# A helical minibinder against a bacterial CoA-binding protein

A valine in a surface loop, flanked by a proline and an arginine, was the landmark of this site, and both of the binder's main helices gathered around it. The target was a CoA-binding protein from the Bacteroidota/Chlorobiota group, and the binder had 67 residues. All structures and binding changes described here are a model's predictions, and none was observed in an experiment.

Target sequence: MTTEDVLNNYKKIAVLGFSQNPVRPSNHITIYLQKVGYTVYGVNPGLAGREVDGIKCYGSLSEIKDEVDIVNVFRNARYLPEIIDEVLSLPYKPKVIWTQLEVVNADAKARAIAAGIDYVEDKCIYVEHKLNPNVKK

Starting binder: DDEDEIDEEEFADYKTWYKMMLLAGMSRSEFIEIMREAMMKKYGGKLSAATIDARIERVMKRLEALQ

A model of the two together, with the target as the first chain:
Amino acid sequence: MTTEDVLNNYKKIAVLGFSQNPVRPSNHITIYLQKVGYTVYGVNPGLAGREVDGIKCYGSLSEIKDEVDIVNVFRNARYLPEIIDEVLSLPYKPKVIWTQLEVVNADAKARAIAAGIDYVEDKCIYVEHKLNPNVKK
Amino acid sequence: DDEDEIDEEEFADYKTWYKMMLLAGMSRSEFIEIMREAMMKKYGGKLSAATIDARIERVMKRLEALQ
């Protein structure tokens, strides 16, 4: 799927590496995604059970009771192998894994695709939403 | 202006934002507003608005020098 197809068709976004620190891109971008109409879930072990800037936070993907559509990854690429492991252990299959700028791992991408999960790599979800005229605003 | 007024981890976050500005065609003024909003949230009870604005200009000078 193209990035505009993903953003127009899916609504539930888990943000892996969400931060309460307002200078972190994952904080600002998650607030933006909620503002523009997505349902967002902040994932950070240190924030489990909290609500930060109106964002409900969870310690892990598996703690989220909803089936999320997009797994948006801000964490360092070294964590991608374990992130793929966790996604594949869920009782459902997310539609898309979306990694942010410089979050790249060819093996992790291949594993997700082999499991039938669409993959957006090395793209900023904020940029793709804000600047693509074909994305519904 | 003589010392690190900005945490280097925080500067790395601003570098990430700057890359997004360049890729997205975001205006310099929109980027500055994002930084100001973030700094006001983090430091608004500790630093004056004038001090925050001066800090933003130092960050912009550093970022533009890295091009």

That valine was the target's V23. In the starting design, it was met by E10, D13, Y14 and W17 from the binder's first helix and by A38 from the second. The first helix continued past the target's P25 toward a helix bearing Y126, V127, K130 and L131. Each variant carried one mutation and was compared with the current lead, initially the starting design.

## Around the target's H28 and V23

I34M, in the binder's second helix, left predicted binding essentially unchanged. Methionine lay against the target's H28 as isoleucine had, one greasy side chain replacing another. Elsewhere, the binder's W17 and K42 reached the target's R24 and V23, respectively, while binder E30 lost its salt bridge to target K130.

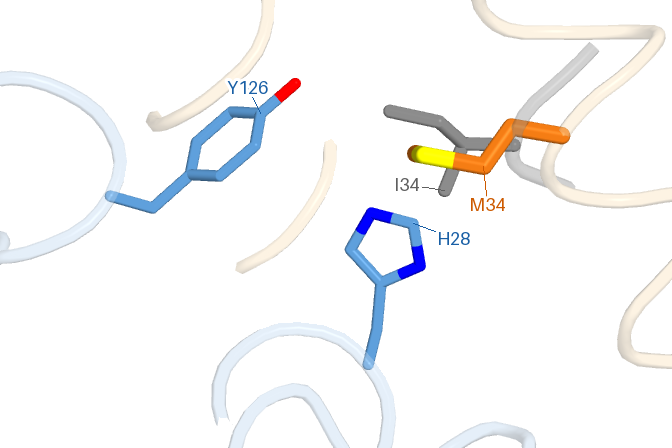
Binder mutation I34M beside the target's H28 and Y126, with the old side chain in gray, the new one in orange and target residues in blue. In every panel, a dashed line is a polar contact in that particular model; the discussion ignores those that don't recur across predictions.

With I34L, the modelled interaction again stayed about level. Leucine only grazed the target's H28, binder K42 again reached target V23, and the same salt bridge disappeared. Close contact from position 34 therefore seemed dispensable, and isoleucine stayed.

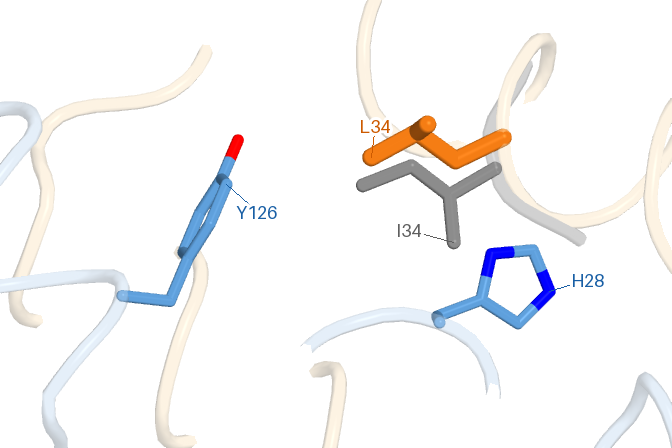
Binder mutation I34L with the target's H28 and Y126.

Y14W, in the first helix, made no real difference to the prediction. Tryptophan covered the target's V23 as tyrosine had, and binder M20 added a contact with target P25. A small valine probably offered little extra surface for the larger ring.

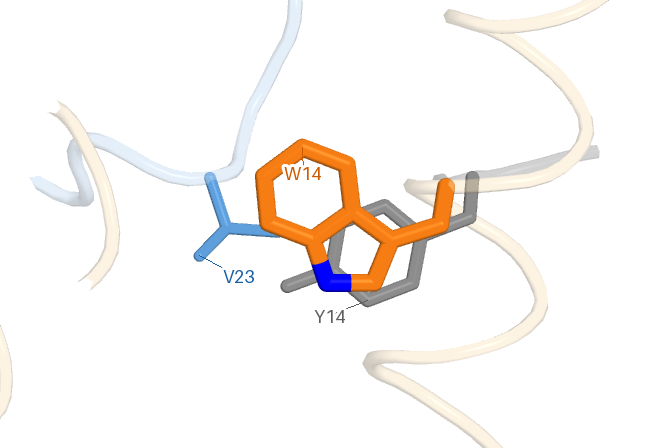
Binder mutation Y14W next to the target's V23.

D13W came out roughly even with the current lead in the prediction. Tryptophan kept the aspartate's contacts with the target's V23, R24 and P25 but could not form its salt bridge to R24. The binder's E9 paired with that arginine instead, which may have compensated. The starting design remained the current lead.

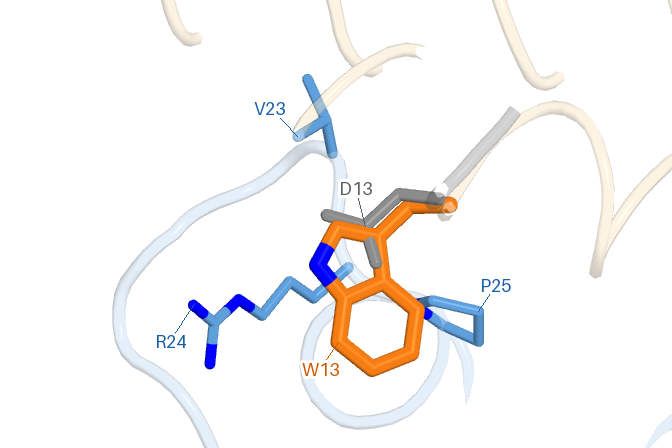
Binder mutation D13W against the target's V23, R24 and P25.

## The target's V127 helix and the edge of the V23 loop

A24L, at the end of the binder's first helix, gave a far better predicted binder. Alanine had touched only the target's V127, whereas leucine spread across Y126, V127, K130 and L131. It plausibly filled a hydrophobic patch that a methyl group had left mostly uncovered. Binder K42 also gained contacts with target N21 and V23, while binder M26 and E30 let go of target Y126 and K130. This variant became the current lead.

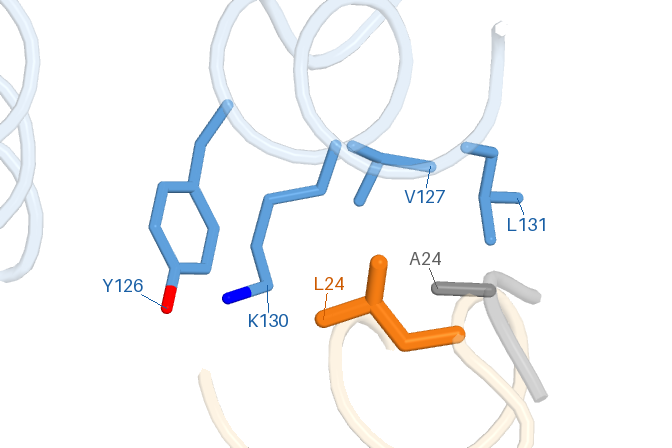
Binder mutation A24L among the target's Y126, V127, K130 and L131.

K42V, in the second helix, sharply reduced predicted binding. The lysine had stretched along the target's N21, P22 and V23, but valine reached only P22. Binder M20 also lost target V127, although binder K19 gained target L101. Lysine's long hydrocarbon stem had apparently served as a packing surface that the short valine could not replace.

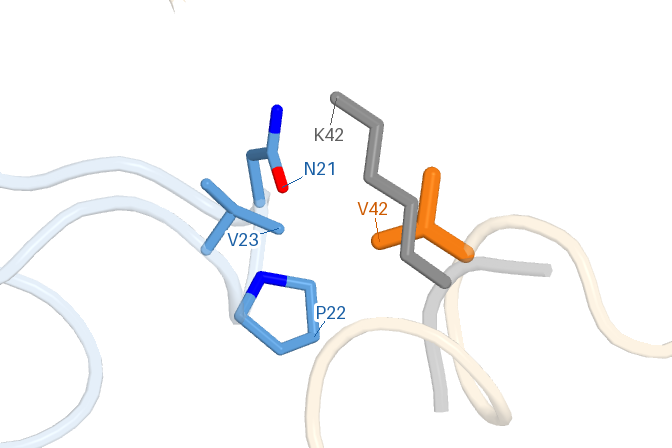
Binder mutation K42V beside the target's N21, P22 and V23.

A38F, one turn earlier, also fell far behind in the prediction. Phenylalanine touched the target's V23, as alanine had, but the binder's E10, K41 and K42 lost their respective contacts with target V23, P22 and N21. The rigid ring may have wedged its neighbours away from the loop.

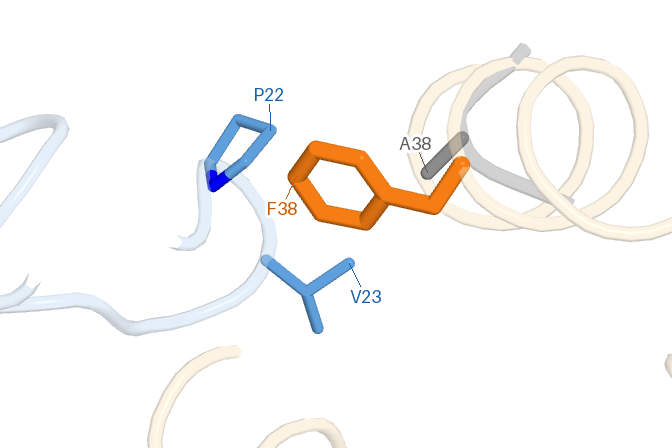
Binder mutation A38F near the target's P22 and V23, with the old binder laid onto the new pose.

L24F made the binder much less likely to bind, by the model. Leucine had fitted among the target's Y126, V127, K130 and L131, but the phenylalanine variant could not be placed reliably, so its contacts are unknown. A flat, bulky ring may have been too much for that space.

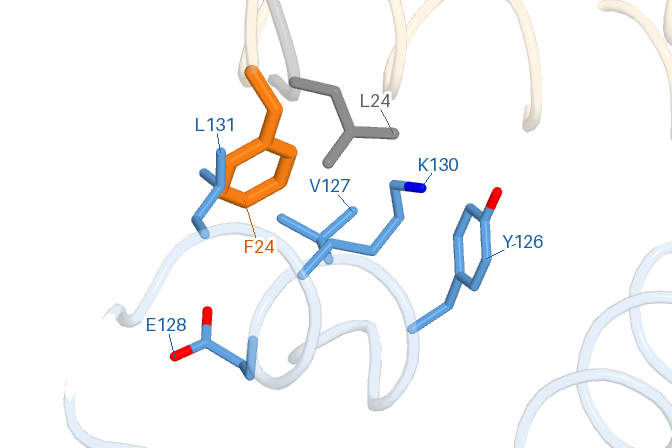
Binder mutation L24F with the target's Y126, V127, E128, K130 and L131, the variant laid onto the earlier design's pose.

Y14H produced a poorer predicted binder. Histidine scarcely brushed the target's V23, which tyrosine had covered, and binder K42 lost that valine too. Binder D13 gained a contact with V23 and binder K41 a salt bridge to target D53, apparently without making up the loss. Since tryptophan had been tolerated, the position seemed to want a large, fairly nonpolar ring. The current lead still carried only A24L.

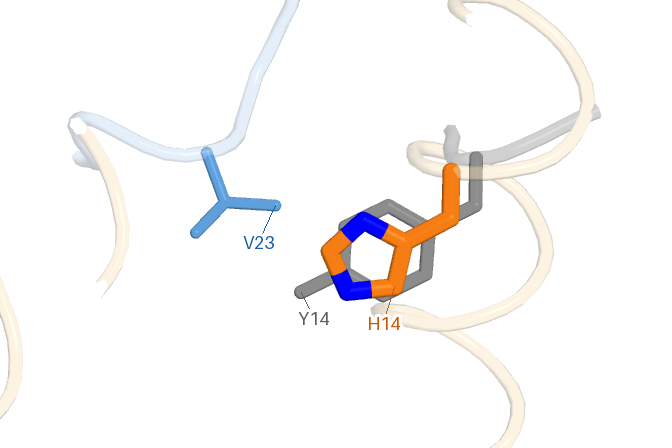
Binder mutation Y14H next to the target's V23.

## Near the target's C124 and H28

M20I, in the first helix, improved predicted binding. Methionine had contacted the target's I29, C124, Y126 and V127, and isoleucine kept all but I29, so the contacts alone do not explain the gain. A compact, less flexible side chain may have settled more easily against this hydrophobic surface. The mutation joined A24L in the current lead.

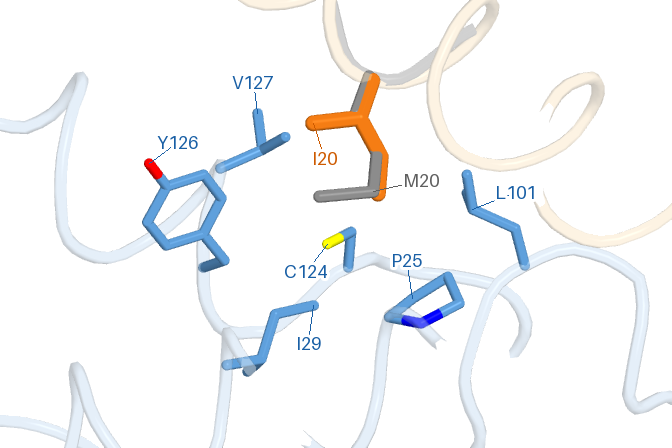
Binder mutation M20I amid the target's P25, I29, L101, C124, Y126 and V127.

A38L made the modelled interaction stronger. Leucine retained alanine's contact with the target's V23 and extended to H28, without the losses that had accompanied phenylalanine. There seemed to be room here for a medium aliphatic side chain, though not for an aromatic ring. A38L was carried forward with A24L and M20I.

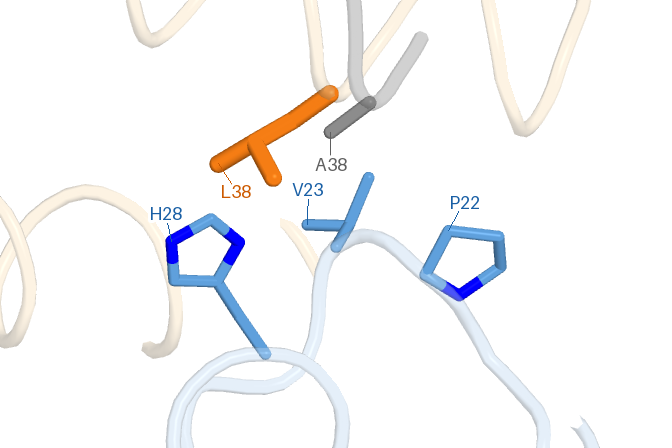
Binder mutation A38L by the target's P22, V23 and H28.

## The target's L101 and V127, and the binder's N-terminus

Under L24Q, predicted binding dropped steeply. Glutamine kept the target's V127 and L131 but lost Y126 and K130, and the binder's neighbouring L23 lost target V127. Glutamine is close to leucine in size, so its polar amide was the likely problem on this greasy patch.

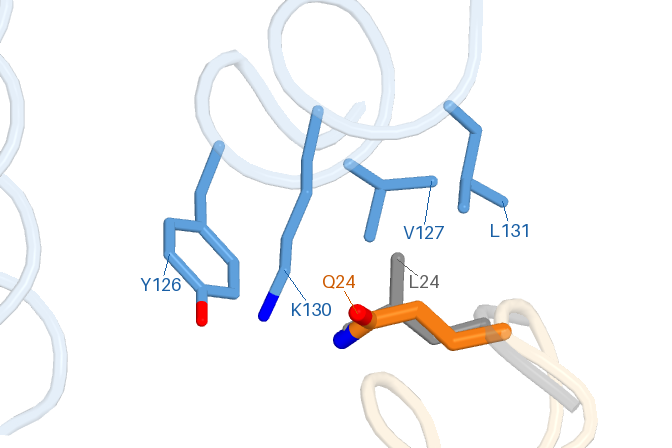
Binder mutation L24Q among the target's Y126, V127, K130 and L131.

D4A had no appreciable effect on predicted binding and was not kept. Neither aspartate nor alanine made lasting contact with the target from the binder's N-terminal loop, so this charge probably mattered little to the interface.

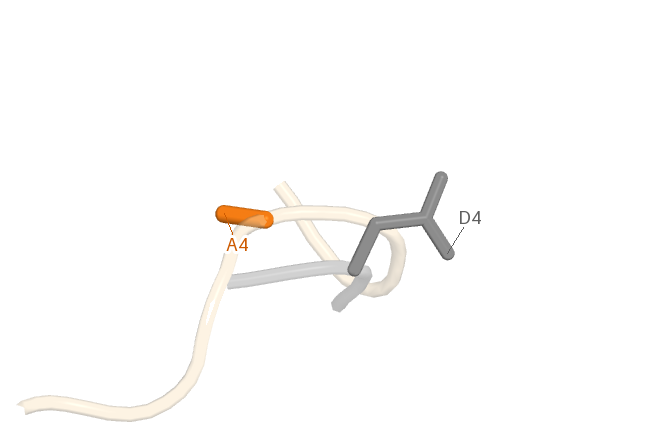
Binder mutation D4A, with no target residue close enough to be drawn.

I20F yielded a much poorer predicted binder. Phenylalanine kept the target's C124 and V127 and added P25, I29 and L101, but it gave up Y126, and binder L23 lost target L101. Touching more of the target evidently did not mean fitting it better, and the ring may have crowded its surroundings.

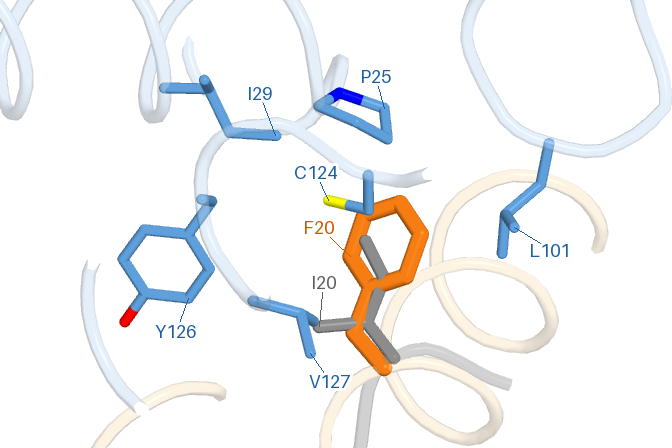
Binder mutation I20F amid the target's P25, I29, L101, C124, Y126 and V127.

The modelled interaction was also far weaker with I20E. The model found no dependable arrangement for this complex, leaving no contacts to interpret. Glutamate would have put a charge where isoleucine met the target's C124, Y126 and V127, and burying it there would probably have been costly.

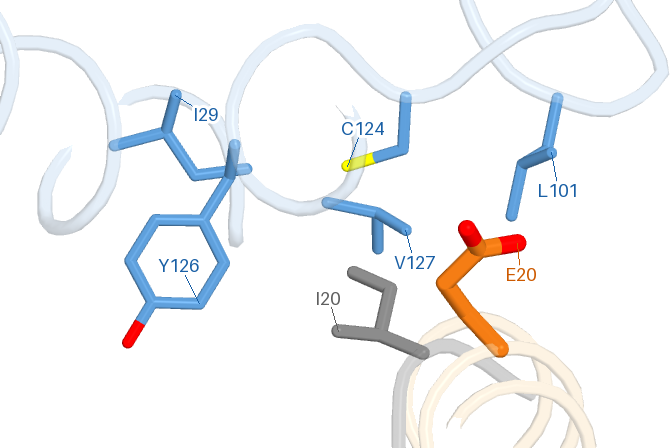
Binder mutation I20E with the target's I29, L101, C124, Y126 and V127, the variant laid onto the earlier design's pose.

T16M, in the first helix, was about as likely to bind as the current lead, by the model. Methionine kept threonine's contact with the target's P25 and reached on to L101 and E102. The contacts do not show why that extra reach brought no gain, and threonine stayed.

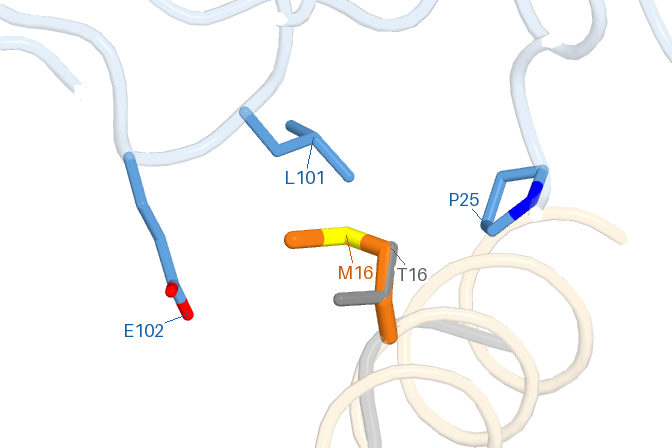
Binder mutation T16M near the target's P25, L101 and E102.

## The whole interface

The best design combined M20I, A24L and A38L. It was a far better predicted binder than the start, and its interface was modelled with confidence.

Final binder: DDEDEIDEEEFADYKTWYKIMLLLGMSRSEFIEIMRELMMKKYGGKLSAATIDARIERVMKRLEALQ

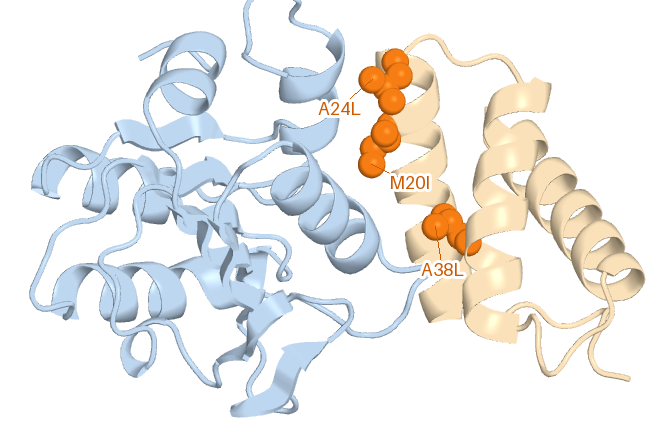
The final complex, with the target in pale blue, the binder in pale orange and the side chains changed by M20I, A24L and A38L as orange spheres.

On the target's hydrophobic surface from C124 to L131, the predictions favored branched aliphatic side chains: leucine at binder position 24, which gave the largest gain, and isoleucine at 20. Around the target's V23, they favored leucine at binder position 38, tyrosine or tryptophan at 14, and the long lysine at 42.

The binder's W17 hydrogen-bonded to the backbone of target V23, its K19 paired with target E102, and its L23 lay against target L101 and V127. None of these was mutated, so their importance remained untested. Binder positions 4, 13, 16 and 34 accepted the replacements tried, without predicted benefit.

The predictions argued against phenylalanine at binder positions 20, 24 and 38, a charge at 20, a polar amide at 24, a small polar ring at 14 and a short side chain at 42. Above all, they favored nonpolar side chains sized to the space available.